# Nanobody substitutions against a Flavobacteriales toxin

The target was a toxin from a Flavobacteriales bacterium.

Target sequence: MRLIVSRAAADDLEGIWLYTVEHWSVEQADRYVRLILDAFDRIKRDPGAGKTFGHVRLGYLGLKAGSHVVFYRPDHTDRTIEIIRVLHGRMDPESRLKP

Starting nanobody, numbered sequentially along the chain: QVQLQESGGGLVQAGGSLRLSCTASGRTGNNKTIGWFRQAPGKEREFVATVNLRIGYTDYADSVKGRFTISRDNAKNTVYLQMNSLKPEDTAVYYCAAGQRLFAFIEEWYDYWGQGTQVTVSS

Computed backbone of the complex, before any changes:
Amino acid sequence: MRLIVSRAAADDLEGIWLYTVEHWSVEQADRYVRLILDAFDRIKRDPGAGKTFGHVRLGYLGLKAGSHVVFYRPDHTDRTIEIIRVLHGRMDPESRLKP
Amino acid sequence: QVQLQESGGGLVQAGGSLRLSCTASGRTGNNKTIGWFRQAPGKEREFVATVNLRIGYTDYADSVKGRFTISRDNAKNTVYLQMNSLKPEDTAVYYCAAGQRLFAFIEEWYDYWGQGTQVTVSS
């Protein structure tokens, strides 16, 4: 299926990279973001890999990647997967998943 | 403030290969992602391949995966698209584009565009 990455999710990735650079190193930031991008690839191959968050938004799934969760929504009719957000595991997904 | 120049297009028989080049000039230090797009006559422009200049992440459209390879030479501000096993359906104008966001996943996130180079694959 084709991935569609939202602007908010791309902003999340950029923020994660910058935060990791500031607190650790460029090399660690590159590795960590690559781990998250590998999760995007896993979602493309297996859209059902994540856990349901239907109580927040119907059809949303979340897949853990390091200390973050990749929130996404498959659309089997269009054969697309929207990457909604990439949020730290301590964040409240209900307040952050509103577009 | 960024100029992109494609080269390497031309006429090739099906099954052949071409290597496209995209050379950037101007204020290139802010470029984070280089992508290749193509537009066949009567069709919308479509994504072909991308490379993140920082971390080396690459991605490809399903229609070209395994046949096309994107690569970079940061010292020359150049990105290449090696196109193997070409098919008539690969006939299009190929554009390179530069995105200045750290990650650019869709066409709308590319800020600068080249003029395009024609690739024609005959049967």
């Amino acid at each position: 299926m084709r991935l569609i990455v939202s602007r908010a999710a791309a902003d999340d990735l950029e923020g994660i990279w910058l935060y990791t650079v500031e607190h650790w190193s460029v090399e660690q930031a590159d590795r960590y973001v690559r781990l998250i991008l590998d999760a995007f690839d896993r979602i493309k191959r297996d859209p059902g890999a994540g856990k349901t968050f239907g109580h927040v938004r119907l059809g949303y799934l979340g897949l853990k990647a390091g200390s973050h969760v990749v929130f996404y929504r498959p659309d089997h009719t269009d054969r697309t997967i929207e990457i909604i957000r990439v949020l730290h595991g301590r964040m409240d997904p209900e307040s952050r998943l509103k577009p | 403030q960024v100029q992109l120049q494609e080269s390497g297009g031309g006429l090739v028989q099906a099954g052949g290969s071409l290597r496209l080049s995209c050379t950037a000039s101007g204020r290139t230090g802010n470029n984070k992602t280089i992508g290749w797009f193509r537009q066949a006559p009567g069709k919308e422009r479509e994504f072909v391949a991308t490379v993140n200049l920082r971390i080396g992440y690459t991605d490809y459209a399903d229609s070209v995966k395994g046949r096309f390879t994107i690569s970079r030479d940061n010292a020359k501000n150049t990105v290449y698209l090696q196109m193997n096993s070409l098919k008539p359906e690969d006939t299009a104008v190929y554009y390179c584009a530069a995105g200045q966001r750290l990650f650019a996943f869709i066409e709308e996130w590319y800020d600068y565009w080249g003029q395009g180079t024609q690739v024609t694959v005959s049967s």

All structures and outcomes were predicted computationally, and none was checked by experiment.

## CDR2 and CDR3 along the target helices

Introducing Ile55Val and Leu102Arg into the binder decreased its predicted affinity. In the parent sequence, Ile55 lay against target Asp30 and made a backbone hydrogen bond to target Arg34, while Leu102 rested on target Glu14 and Trp17. The variant could not be placed reliably, so its contacts offered no explanation.

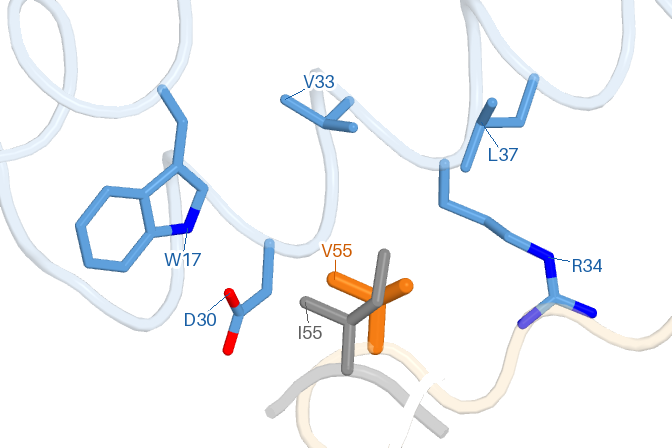
Ile55Val is shown near target Asp30 and Arg34, with the old side chain gray, the new one orange and target residues blue. Throughout, dashed lines are the polar contacts of just the one model drawn; some don't hold up in repeat predictions, and the text doesn't count them.

Predicted affinity for Ile55Val with Gly56Asp was compromised. Binder Gly56 had only grazed target Arg34, and no dependable complex emerged to show what the larger, charged aspartate did. Neither substitution could be blamed individually.

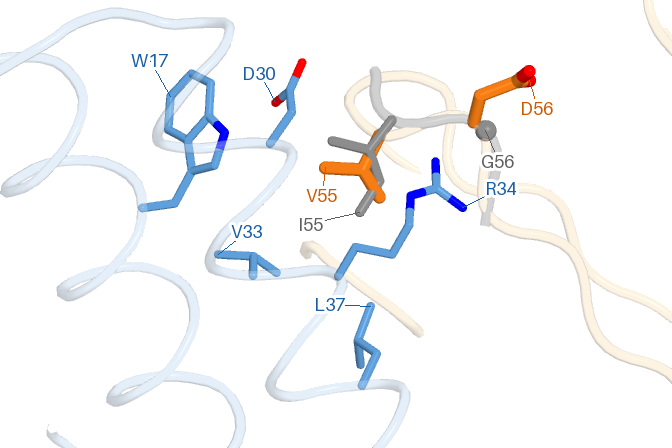
Ile55Val and Gly56Asp are overlaid on the parent pose near target Asp30 and Arg34.

The binder bearing Arg101Gln and Leu102Glu was predicted to underperform the parent sequence. Its placement was uncertain, but charge suggested a reason. Glutamine could not keep the salt bridge from Arg101 to target Asp11, and Glu102 would have faced another acid, target Glu14.

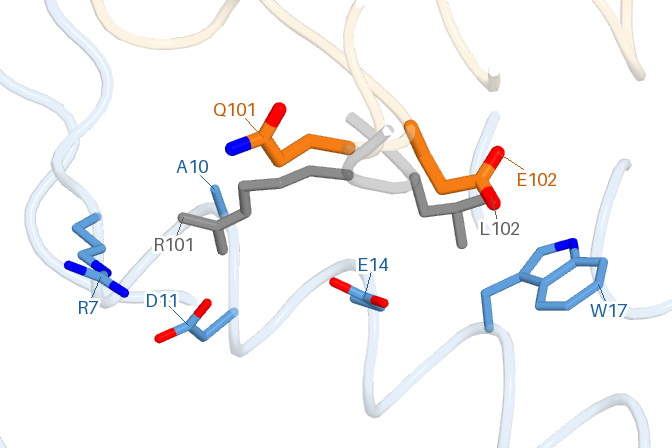
Arg101Gln and Leu102Glu are overlaid on the parent pose near target Asp11, Glu14 and Trp17.

Where Tyr57Asn and Arg101Glu were made, modelled affinity fell sharply, and no reliable binding mode remained. Binder Tyr57 had covered target Leu37 and hydrogen-bonded to target Asp41, a span probably beyond asparagine. Glu101 might have suited the nearby target Arg7, but would likely have repelled target Asp11.

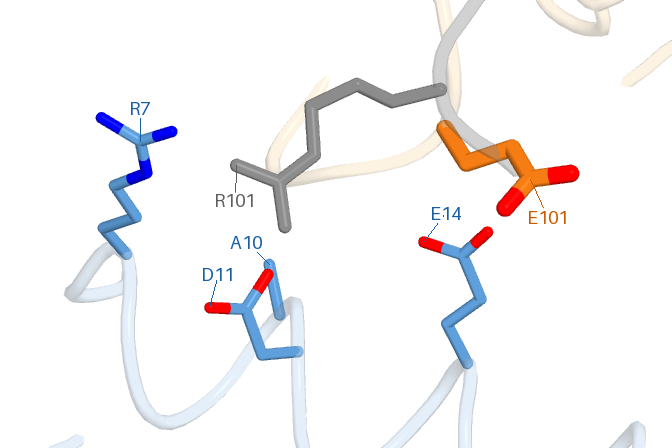
Arg101Glu is overlaid on the parent pose near target Arg7 and Asp11.

Introducing Arg101Pro and Leu102His greatly decreased predicted affinity and left the pose unresolved. Proline removed the charge that paired with target Asp11 and may have distorted CDR3. Histidine offered a more polar surface than leucine to target Trp17.

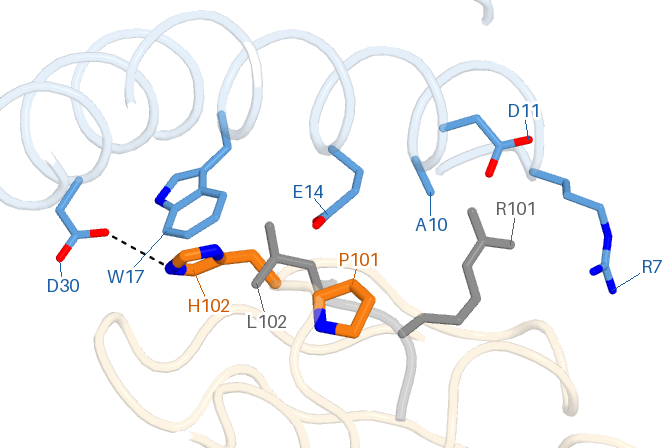
Arg101Pro and Leu102His are shown with target Asp11, Glu14 and Trp17.

For Tyr57Asn with Leu102His, computed affinity was reduced. Both substitutions put more polar groups where the binder had met hydrophobic side chains, target Leu37 and Trp17. Poorer packing was plausible, although the complex was too uncertain to confirm it.

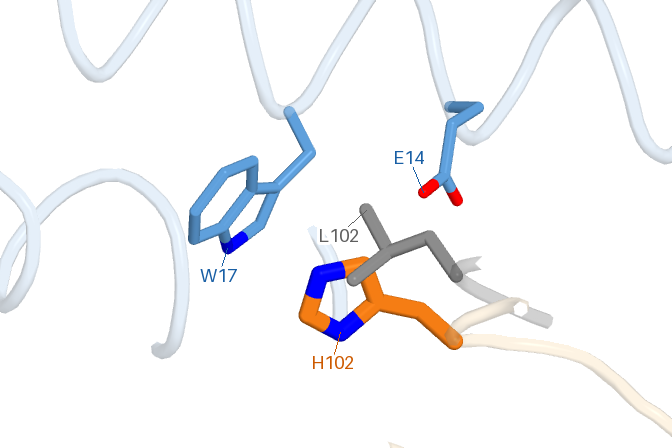
Leu102His is shown beside target Glu14 and Trp17.

The design bearing Leu102Arg and Trp109Glu outperformed the parent sequence in the predictions and replaced it. Arg102 retained leucine's packing against target Glu14 and Trp17 and added a salt bridge to that glutamate, as its long, positively tipped chain allowed. Glu109 gave up tryptophan's packing on target Val5, Ser6, Arg7 and Ala10, and binder Arg54 lost contact with target Trp17. The salt bridge may have outweighed these losses, but Leu102Arg had fared worse alongside Ile55Val, so it did not guarantee a gain.

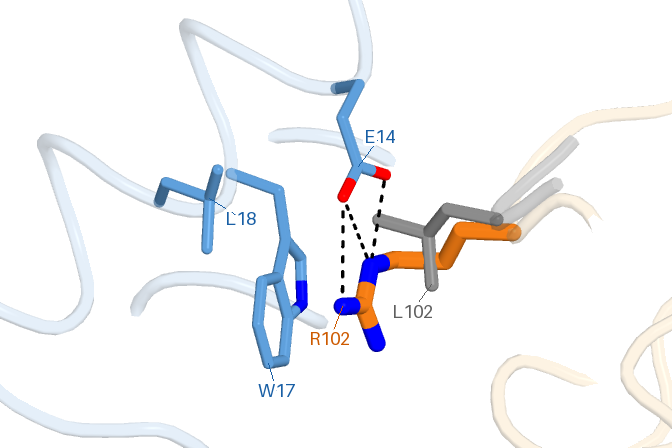
Leu102Arg is shown with target Glu14, Trp17 and Leu18.

## The hydrophobic patch and its edges

Where Asn52Ile and Ile55Val were made, predicted affinity climbed steeply, and both were carried forward. Asn52 had lacked a stable contact, whereas Ile52 met target Leu37, apparently extending the hydrophobic interface. Ile55 had rested on target Arg34 in this parent, and Val55 added a backbone hydrogen bond to it and packing on target Asp30.

Binder Arg54 also regained target Trp17, Gly56 formed a backbone hydrogen bond to target Arg34, and Arg101 replaced Arg102 in packing against target Glu14. Because Val55 had appeared in two poorer designs, the gain probably depended on Ile52 or on the altered parent sequence.

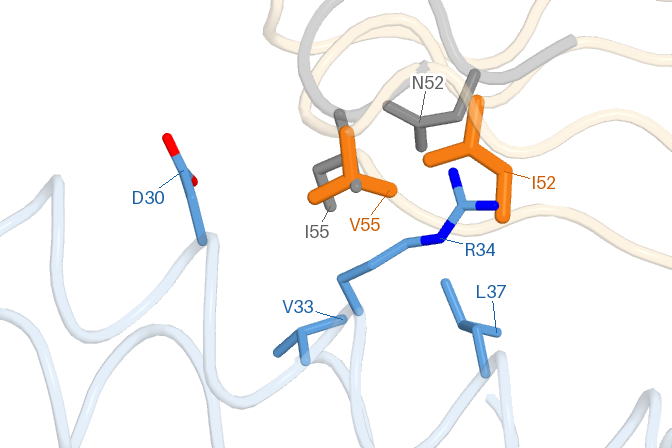
Asn52Ile and Ile55Val are shown with target Asp30, Arg34 and Leu37.

Introducing Tyr57Gln and Phe103Tyr greatly decreased computed affinity, leaving no trustworthy pose. Binder Phe103 had nestled among target Leu13, Glu14, Trp17 and Val33, a largely nonpolar site where a hydroxyl could be costly to bury. Gln57 also lacked the ring that had lain across target Arg34, Leu37 and Asp41.

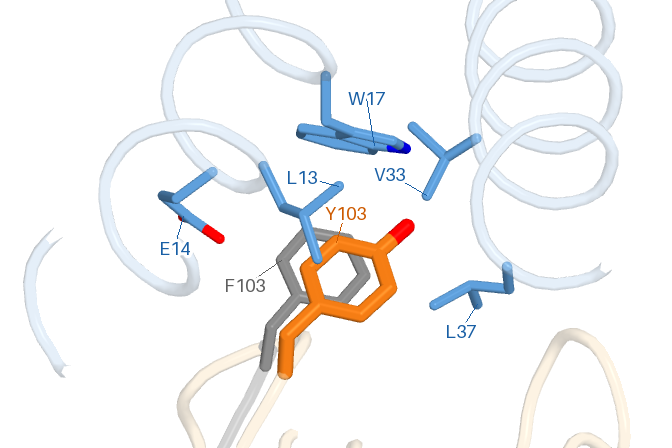
Phe103Tyr is shown among target Leu13, Trp17 and Val33.

Predicted affinity for Arg54Ser with Glu109Leu was severely compromised. Ser54 lost arginine's salt bridge to target Asp30 and its packing on target Trp17, while Leu109, like glutamate, only brushed target Arg7 and Ala10. Binder Gly56 lost its hydrogen bond, and Phe105 lost contact with target Ala10 and Leu13. Shortening residue 54 seemed the likelier cause.

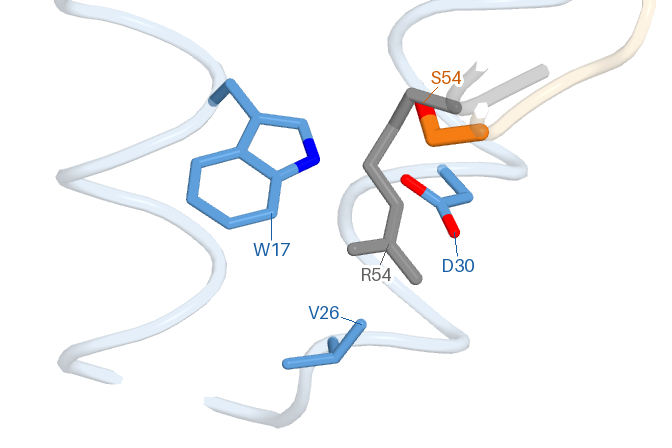
Arg54Ser is shown with target Trp17, Val26 and Asp30.

## The charged rim around CDR2

The binder bearing Gly56Asp and Gly99Ser was predicted to outperform the parent sequence and became the new parent. Local contacts did not explain this: Asp56 lost the backbone hydrogen bond to target Arg34, and residue 99 had no lasting contact before or after. Elsewhere, hydrogen bonds involving backbone atoms newly joined framework Tyr60 to target Lys44 and framework Asp62 to target Met1. Binder Arg101 shifted its packing from target Glu14 to target Arg7. The benefit may have been indirect and dependent on context, since Gly56Asp had earlier appeared in a poorer design.

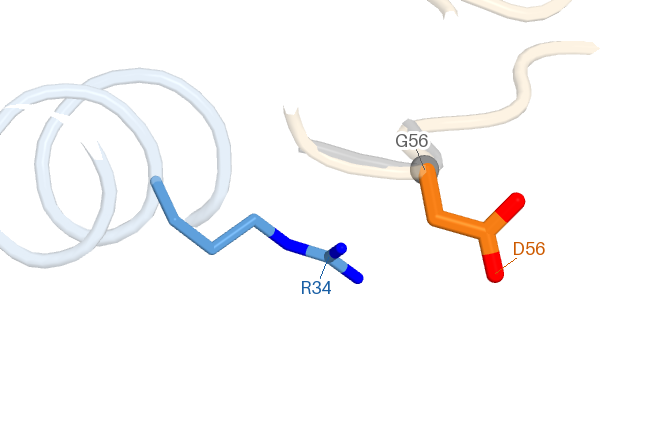
Gly56Asp is shown beside target Arg34.

Where Arg54Lys and Asp59Gly were made, modelled affinity dropped markedly. Lys54 kept the salt bridge to target Asp30 but lost target Trp17, whose ring may prefer arginine's flat guanidinium group. Gly59 removed the salt bridge to target Lys44, and relief from the like charge of target Asp41 apparently did not compensate.

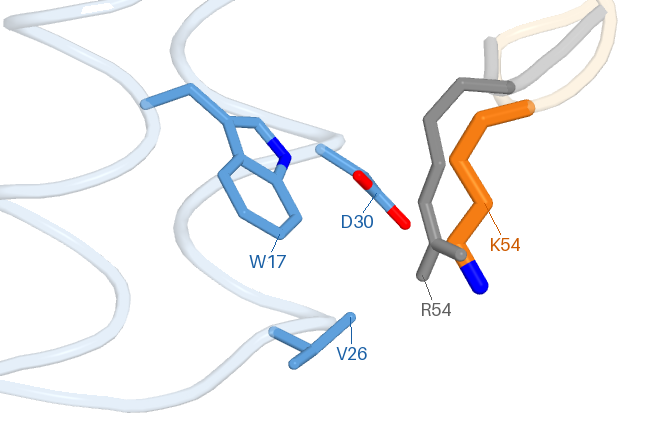
Arg54Lys is shown with target Trp17 and Asp30.

Introducing Asp56Lys and Asp59Glu decreased predicted affinity. Lys56 restored the backbone hydrogen bond to target Arg34, and Glu59 kept its salt bridge while packing against target Leu3 and Lys44. However, binder Tyr57 lost its hydrogen bond and packing with target Asp41, and Tyr60 lost its bond to target Lys44. The longer side chains may have displaced their neighbours.

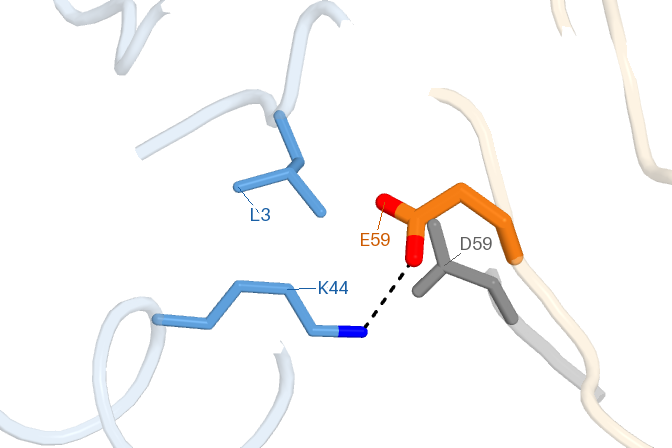
Asp59Glu is shown with target Leu3 and Lys44.

## Packing contacts of both loops

For Tyr57Asn with Phe105Val, computed affinity was greatly reduced, and the binder had no dependable placement. Phe105 had filled a hydrophobic site formed by target Val5, Ala10, Leu13, Leu37 and Phe40, which valine was probably too small to occupy. The simultaneous loss of the Tyr57 ring prevented assigning the effect to either position.

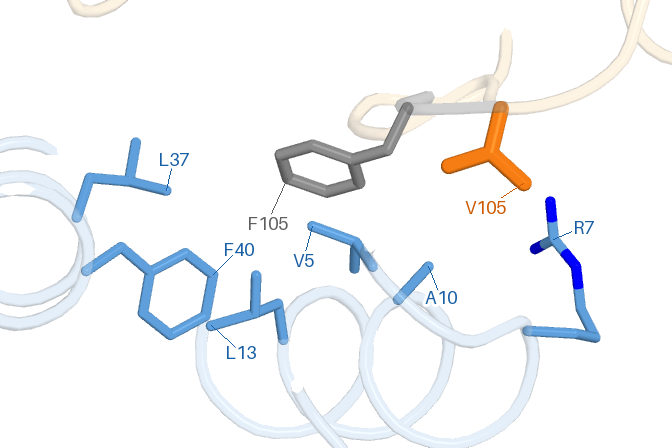
Phe105Val is shown among target Val5, Ala10, Leu13, Leu37 and Phe40.

The binder bearing Val55Asp and Phe105Val was predicted to fall far short of the parent sequence. Its pose was again uncertain. Besides shrinking the same aromatic anchor, the design put an acid where Val55 had touched target Asp30, plausibly causing repulsion.

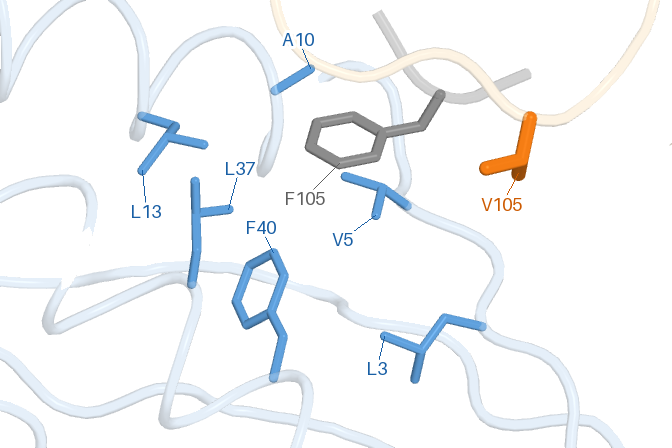
Phe105Val is shown with target Leu3, Val5, Leu13 and Phe40.

Where Ile52Met and Arg102Pro were made, predicted affinity fell steeply. Met52 only skimmed target Leu37, as Ile52 did in this parent. Pro102 touched target Glu14 but lost the salt bridge and the contact with target Trp17, and binder Arg101 no longer rested on target Arg7. These losses pointed to proline as the more likely cause.

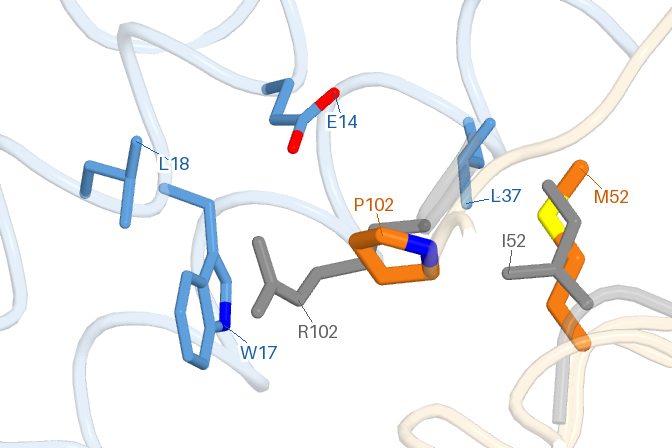
Ile52Met and Arg102Pro are shown with target Glu14, Trp17 and Leu37.

## The whole interface

The best design carried Asn52Ile, Ile55Val, Gly56Asp, Gly99Ser, Leu102Arg and Trp109Glu. It had a confidently modelled interface and was predicted to bind far better than the starting nanobody.

Final sequence: QVQLQESGGGLVQAGGSLRLSCTASGRTGNNKTIGWFRQAPGKEREFVATVILRVDYTDYADSVKGRFTISRDNAKNTVYLQMNSLKPEDTAVYYCAASQRRFAFIEEEYDYWGQGTQVTVSS

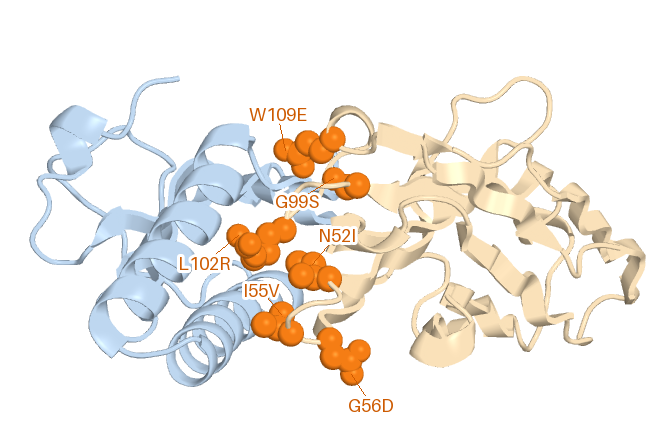
The final complex is shown with the target pale blue, the binder pale orange and the substituted side chains as orange spheres.

The predictions favored an aromatic centre, with binder Phe103 and Phe105 on the target's hydrophobic helical surface and Tyr57 spanning target Leu37 and Asp41. Around it they favored complementary charges: binder Arg54, Arg101 and Arg102 against target Asp30, Asp11 and Glu14, respectively, and binder Asp59 and Asp62 against target Lys44. Arginine appeared especially suitable at 54 and 102, where it also reached target Trp17. Branched nonpolar residues suited binder positions 52 and 55, whereas tryptophan at 109 was dispensable.

The predictions disfavored designs that shrank the central aromatics or made them more polar, removed salt bridges, placed acids opposite target Asp11, Glu14 or Asp30, or put proline at binder position 101 or 102. Because substitutions were always made in pairs, these preferences remained inferences about individual positions.